Binding a thioesterase domain at a strand edge and its neighbouring helices

An exposed strand edge offers backbone hydrogen bonds, while the helices beside it offer nonpolar side chains mixed with polar and charged ones. How can one small protein satisfy both? That is the problem posed by this thioesterase domain-containing protein from leotiomyceta.

Target: MADDAVKSREHLHIEHLVQTKLPTSPIYAFLLTGVRIVDASKGHFTARLPLSQNHMNSGNSLHGAVSATIVDWAGGMAISTHDLRSGSGVSIDIHVTYQSGAKVGEEIEIEGIAERVGGSLGFTKVTIYKVEDGKRGKIVISGTHTKFVKGSEPKKE

Starting binder, a 67-residue minibinder: SSASDVEFLVEASFEVDEDGNKTMTVTMTRLTDPEDADEDKDDEAFLLVLMGAAAIAEDAMANSDNQ

Computed backbone of the complex, before any changes:
Amino acid sequence: MADDAVKSREHLHIEHLVQTKLPTSPIYAFLLTGVRIVDASKGHFTARLPLSQNHMNSGNSLHGAVSATIVDWAGGMAISTHDLRSGSGVSIDIHVTYQSGAKVGEEIEIEGIAERVGGSLGFTKVTIYKVEDGKRGKIVISGTHTKFVKGSEPKKE
Amino acid sequence: SSASDVEFLVEASFEVDEDGNKTMTVTMTRLTDPEDADEDKDDEAFLLVLMGAAAIAEDAMANSDNQ
Repeated sequence: MADDAVKSREHLHIEHLVQTKLPTSPIYAFLLTGVRIVDASKGHFTARLPLSQNHMNSGNSLHGAVSATIVDWAGGMAISTHDLRSGSGVSIDIHVTYQSGAKVGEEIEIEGIAERVGGSLGFTKVTIYKVEDGKRGKIVISGTHTKFVKGSEPKKE
Repeated sequence: SSASDVEFLVEASFEVDEDGNKTMTVTMTRLTDPEDADEDKDDEAFLLVLMGAAAIAEDAMANSDNQ
């Protein structure tokens, strides 16, 4: 009741993309299976991912490559919440700052924000938090992801 | 086929703040014209390079921590 009474158009849209497009990418499927969209609105979403052994480096901490993959994925999802497009173009740049770790058995919360989506460029901010006591905790990673979105706009028909 | 070349610039650094905390930063920037990109193939290439860069940077930082 309180937590999932009504899902926005943006929420339903990116849940659909997760269900239909994520499995077609072997890398996304391997690393992001189990991701759950928590909330979304225009230009914003949050998701949660329980961490398993496939997310860990040899030191048993969240692998930097996995974190970077999440920033890559979440930028596209954030842009998709802006206007419900299904493709979000190609990456121009990505910037990832690693601030703390996370381990098997913990859960992370991914926040994606489309700060601006113009005709050619989409600018996004992605933050990964550790979930602590069911709530958003310390930052694991902060990043930005700029995409070239020209031609990916949804058709108006 | 990879008829068109794709180039990326990858940079990695880490900093130690006033309290001794280390943060690592990885930046990847596309150098080739995105209008020439095949979206499906280009996204996969970008992601693979990004993952490799992040893994190498993490290994490099771990070795410096053993100093």

The binder pairs its second strand with the target's strand from Ile92 to Tyr98 and lays a helix alongside. Each variant is compared with the reference, the best design so far. Every structure here, and every gain, loss or tie, is a computational estimate rather than a measurement.

1. What is the expected affinity change for E39D+D43E+L47F? A decrease. On the binder's helix, the shorter Asp39 loses a hydrogen bond to the backbone of target Gly89, and Glu43 brings negative charge near target Asp72. Phe47 keeps leucine's contacts with target Ile27, Tyr28 and Thr69, but not Asp72. Charge repulsion and poorer fit may both contribute.

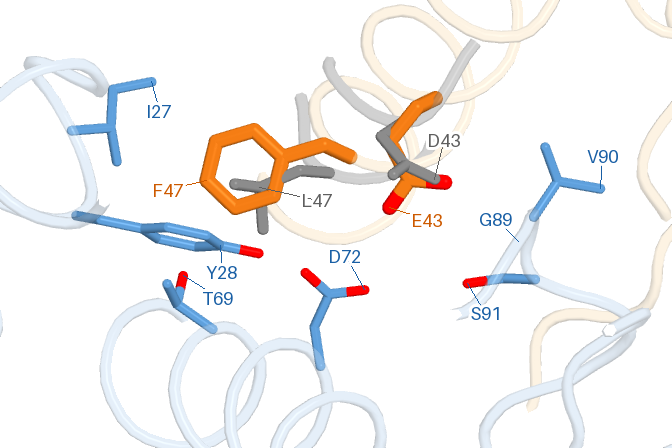
L47F and D43E near target Ile27, Tyr28, Asp72 and Ser91, with old side chains gray, new ones orange and target residues blue. Only one of the repeated predictions is pictured each time, with dashes for its possible hydrogen bonds; the description keeps to bonds found in a majority of the models.

2. How does A37W+L47N compare with the reference? It is predicted to underperform. Trp37, in a binder loop, extends alanine's contact with target Val90 to Gly89, Phe148 and the Lys150 backbone. But the small, polar Asn47 only grazes the surface that leucine covered, and binder Glu39 loses its bond to target Gly89. These losses plausibly outweigh the added ring.

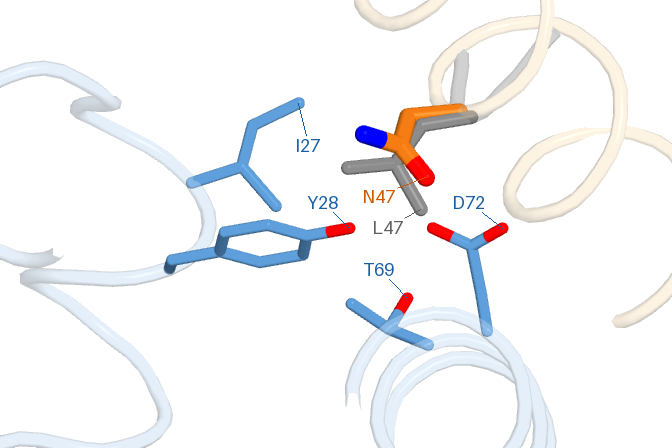
L47N beside target Ile27, Tyr28, Thr69 and Asp72.

3. Does R30Y improve or worsen predicted binding? It worsens it. At the end of the binder's pairing strand, tyrosine keeps arginine's backbone bonding and packing with target Ile92, but binder Pro34 loses touch with that residue. Perhaps the stiff ring disturbs the adjoining loop.

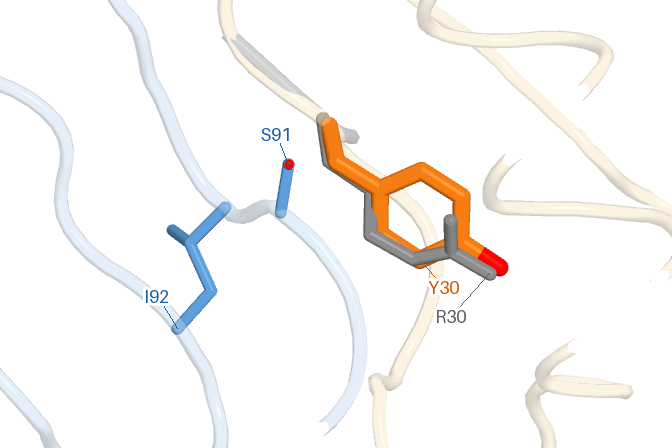
R30Y beside target Ser91 and Ile92.

4. Does T27V+M28L make the binder less effective? No, more effective in the model, and this variant becomes the reference. On the pairing strand, Val27 trades threonine's hydrogen bond to target His95 for packing, while Leu28 retains the backbone pairing with target Ile94. Binder Phe46 gains contact with target Asp93, though some contacts elsewhere disappear. Better nonpolar fit could explain the gain, but neither change is tested alone.

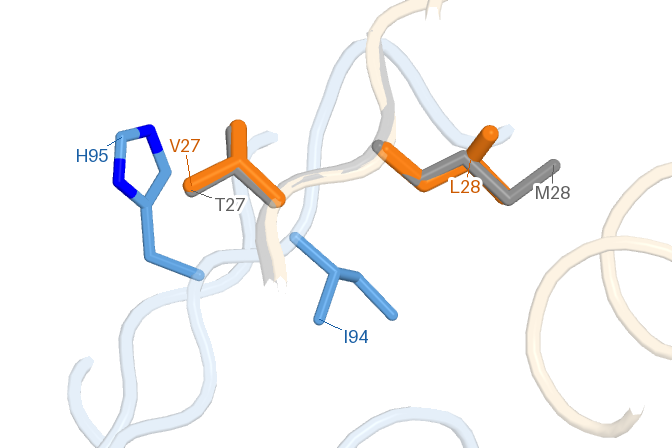
M28L and T27V beside target Ile94 and His95.

5. Is T25F+F46A predicted to be an improvement? No, a step backward. Phe25 rests against target Thr97, where threonine made a hydrogen bond. On the helix, Ala46 gives up the ring that covered target Ser91, Asp93 and Ile94 and finds no lasting contact. Either loss could matter.

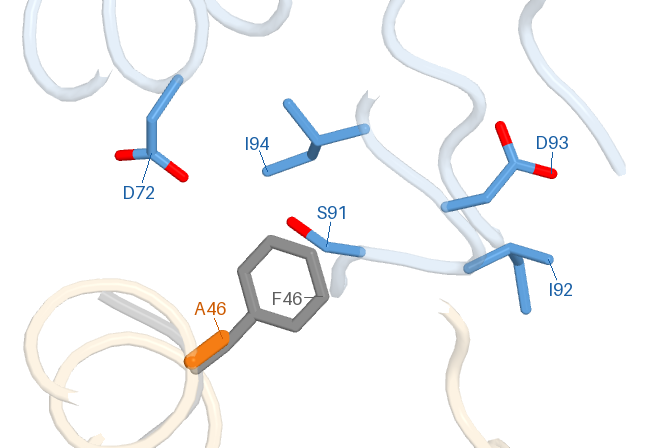
F46A facing target Ser91, Asp93 and Ile94.

6. Does L48I+A54T+A55R give the target a stronger partner? No, the prediction is a weaker one. All these changes lie on the helix. Ile48 slackens leucine's contact with target Ile27, and Arg55, like alanine, only brushes target His63. Thr54 presses against target Gly64, Ala65 and Tyr98, which alanine merely skimmed, so its extra contact may really be crowding.

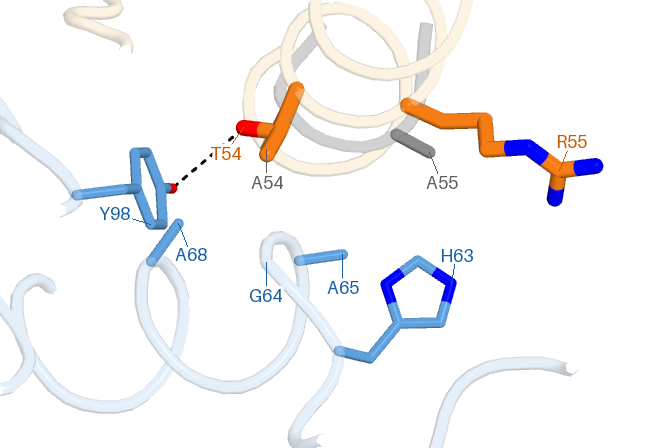
A54T and A55R near target His63, Gly64, Ala65 and Tyr98.

7. What happens to expected affinity with L28V+A54E? A large decrease. Val28 keeps the pairing with target Ile94 and adds packing there. Glu54 meets target Gly64 and hydrogen-bonds to the Ala65 backbone, while binder Glu58 loses its own bond to target Gly64. A long, charged side chain may be hard to house where alanine sat.

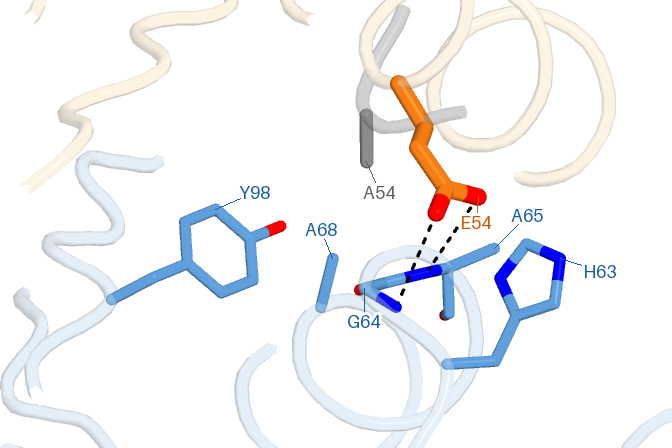
A54E near target Gly64, Ala65 and Ala68.

8. How does L50F+A54R fare against the reference? It is predicted to fall far short. Phe50 keeps target Ala68 but exchanges Ile94 for Ala65 and Tyr98, and Arg54 lies against target Gly64. Binder Phe46 and Leu47 both shed contacts, suggesting that the added bulk shifts the helix.

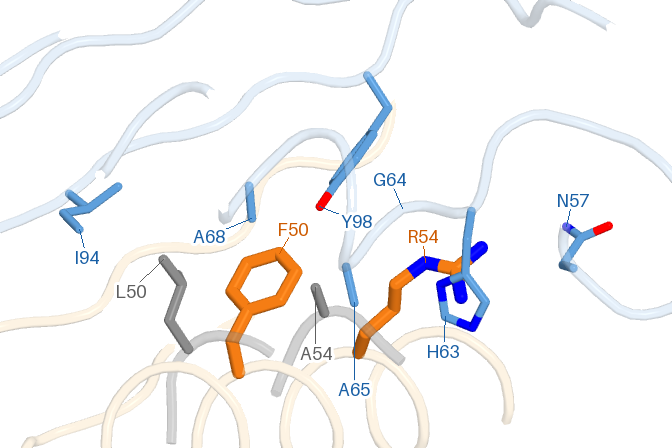
L50F and A54R near target Gly64, Ala68, Ile94 and Tyr98.

9. Does L28Q+F46M+E58R help or harm modelled binding? It harms it greatly. Gln28 preserves the backbone pairing but makes a nonpolar position polar. Met46 keeps target Ser91 and Ile94, swapping Asp93 for Asp72. Arg58 lies against target Tyr98, abandoning glutamate's hydrogen bonds to target Asn57 and Gly64. The charge reversal is a plausible cause, though not an isolated one.

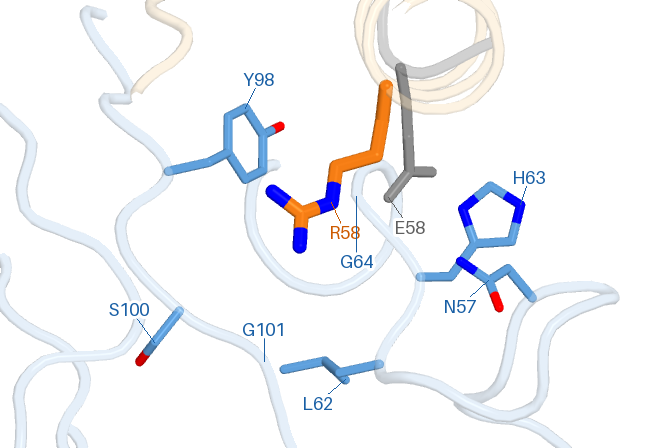
E58R near target Asn57, Gly64 and Tyr98.

10. Does M24Q+T29V+R30I leave the binder less effective? Yes, far less, by prediction. The original strand residues contact target Tyr98, Asp93 and Ile92, respectively. The variant cannot be placed reliably on the target, so there are no new contacts to explain the loss.

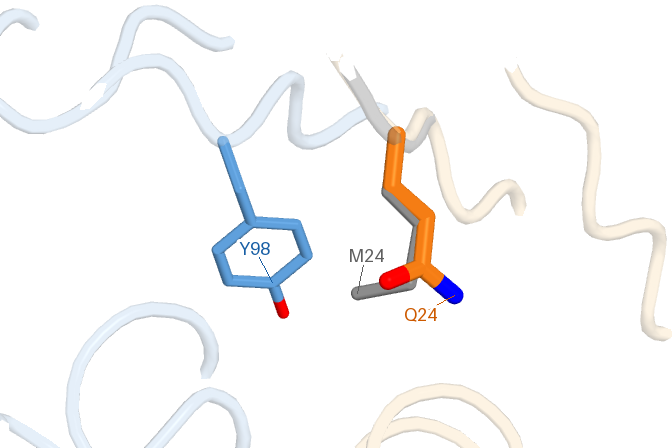
M24Q with target Tyr98.

11. Is F8Y+V16T+V27T predicted to improve on the reference? No, it is roughly equal, and the reference stays. Positions 8 and 16, on the binder's first strand, make no lasting target contact before or after. Thr27 packs against target His95 as valine does and restores the hydrogen bond. That apparent tolerance suggests valine was not the main source of the fourth variant's gain.

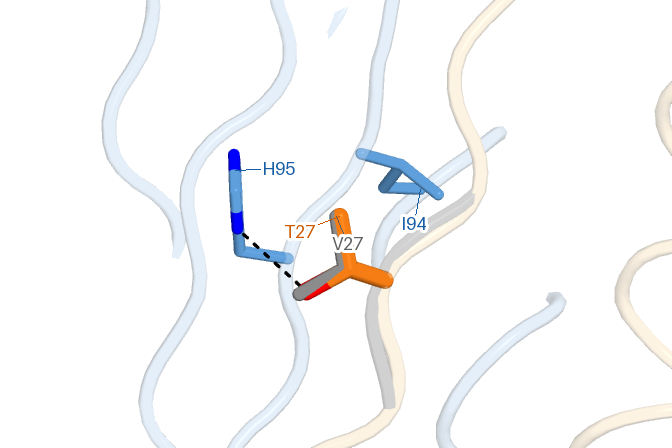
V27T beside target Ile94 and His95.

12. Would M51S offer the target a stronger partner? No, a much weaker one in the model. Methionine reaches from the binder's helix to target Ile27 and Ala65, a nonpolar patch that short, polar serine is ill suited to cover. With this change alone, no dependable binding arrangement emerges, which suggests that Met51 is an anchor.

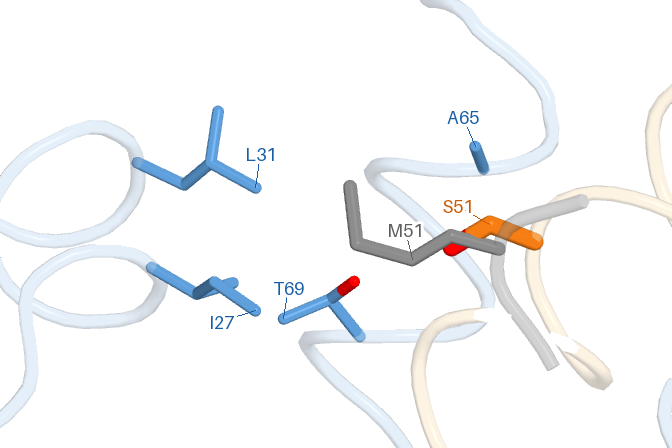
M51S with target Ile27, Leu31, Ala65 and Thr69.

13. What affinity change is expected from V27I+E39A+E44D? None to speak of, so the reference stands. Ile27 takes over valine's contact with target His95. Ala39 largely gives up glutamate's packing against target Gly89 and Val90, and position 44 stays clear of the target. Glu39 therefore seems dispensable in this setting.

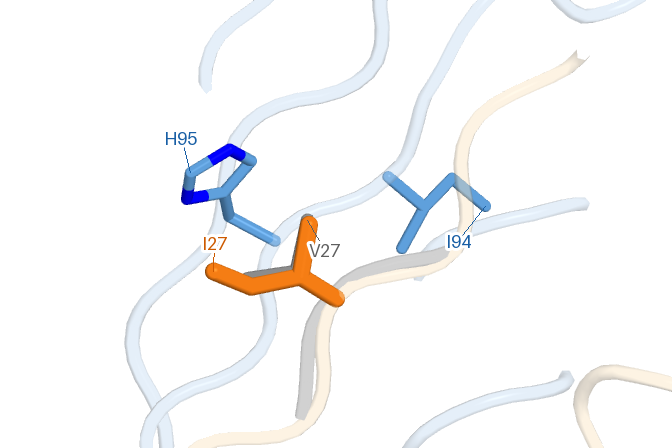
V27I beside target Ile94 and His95.

14. How does L47I+L50M measure up to the reference? It is predicted to do far worse. Ile47 keeps target Ile27 and Tyr28 but loses Thr69 and Asp72, while Met50 keeps target Ala68 but loses Ile94. Both replacements are hydrophobic, so shape probably matters here as well as greasiness.

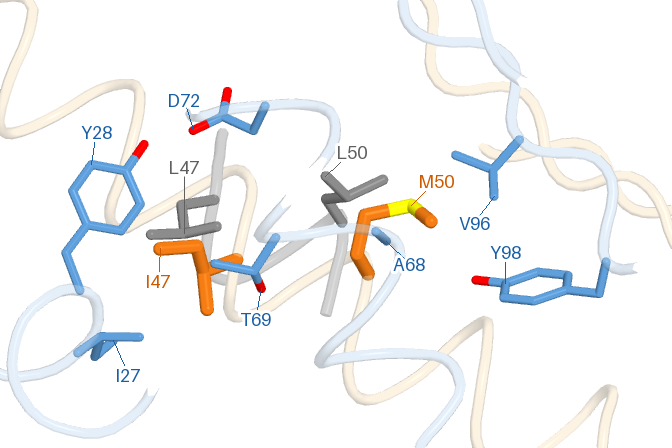
L47I and L50M near target Ile27, Tyr28, Ala68, Thr69 and Asp72.

15. Does D43N improve or worsen predicted binding? It improves it, and this variant becomes the reference. Aspartate only skims target Gly89 and Val90, whereas asparagine hydrogen-bonds to the backbone of target Gly89 and Ser91. Binder Glu39 also regains its bond to Gly89. The likely explanation is that an amide can donate hydrogen bonds and carries no charge to repel target Asp72, which fits the setback when Glu43 was tried.

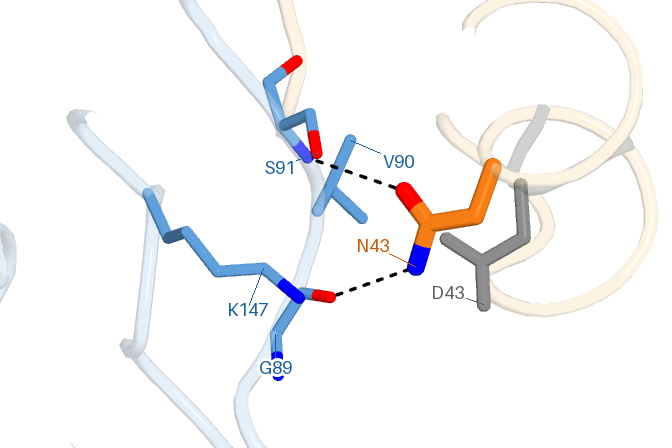
D43N beside target Gly89, Val90 and Ser91.

16. Does L28N+L47V render the binder less effective? Yes, the model makes it far less effective. Asn28 pairs with target Ile92 instead of Ile94, and binder Lys22 replaces Met24 opposite target Tyr98, so the strand has slipped out of register. Val47 retains only target Ile27 among leucine's partners. Losing either leucine might unsettle the arrangement.

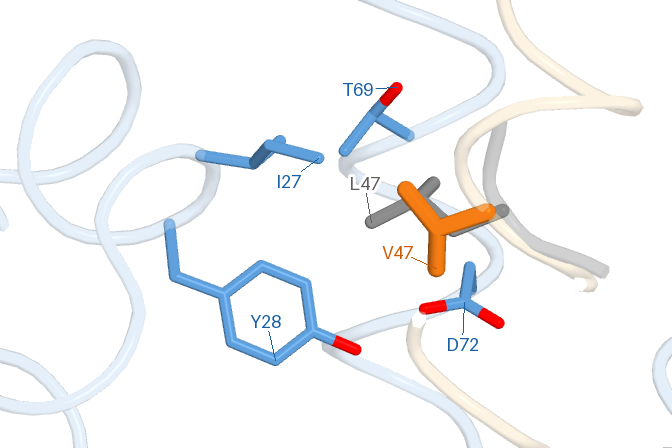
L47V facing target Ile27, Tyr28, Thr69 and Asp72.

17. Is F8Y+V16T+D42T predicted to be an improvement? Yes, and it becomes the reference. Tyr8 and Thr16 again stay away from the target. On the helix, Thr42 packs against target Val90, where aspartate had no lasting contact, and binder Pro34 takes over from Ala37 against the same valine. Threonine's methyl group suits that nonpolar neighbour. Since F8Y and V16T appeared in a neutral variant, D42T is the likeliest contributor, although it is never tested alone.

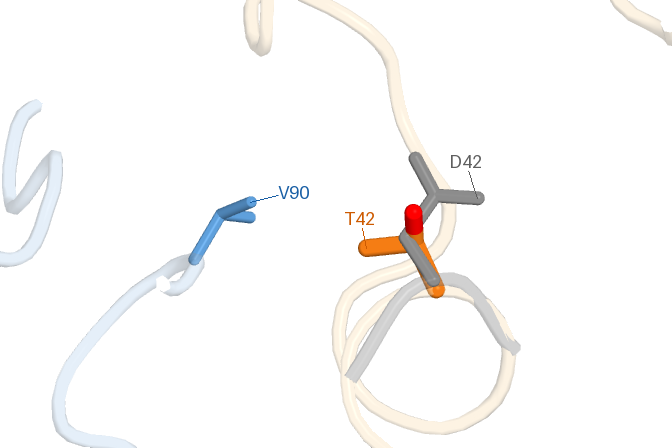
D42T beside target Val90.

The best design overall carries F8Y+V16T+T27V+M28L+D42T+D43N. It is predicted to bind far better than the starting binder, and its interface is modelled with confidence.

Final binder: SSASDVEYLVEASFETDEDGNKTMTVVLTRLTDPEDADEDKTNEAFLLVLMGAAAIAEDAMANSDNQ

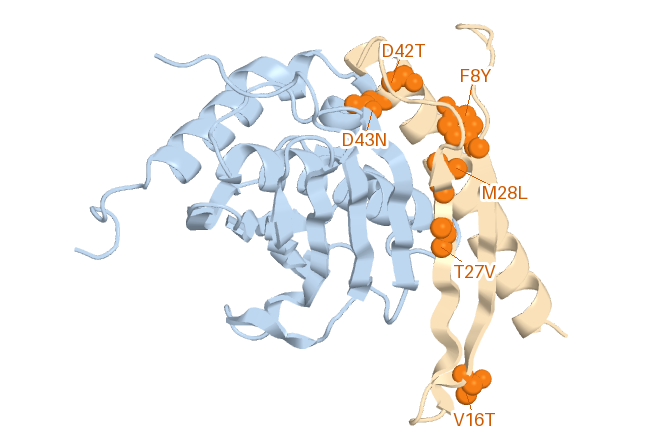
The whole final complex, with the target pale blue, the binder pale orange and side chains that differ from the start shown as orange spheres.

So what does this target want? The predictions favor a binder strand held in register, with Met24, Val26, Leu28 and Arg30 pairing with target Tyr98, Val96, Ile94 and Ile92. Binder position 27 appears to accept valine, isoleucine or threonine, but variants with valine or a polar amide at 28 fare badly, and tyrosine at 30 is a setback.

On the binder's helix, they favor aromatic Phe46 against the target's strand, leucines at 47 and 50, and the long, nonpolar Met51 against target Ile27 and Ala65. At one end, uncharged Thr42 and Asn43 suit target Val90 and the surrounding backbone. At the other, they favor a small Ala54 and a Glu58 that bonds to the backbone of target Gly64.

The things to avoid are negative charge near target Asp72, extra bulk at binder position 54, a short polar residue at 51 and reshaping of the leucines at 47 and 50. Only R30Y, M51S and D43N are tested singly, so the other preferences are less certain.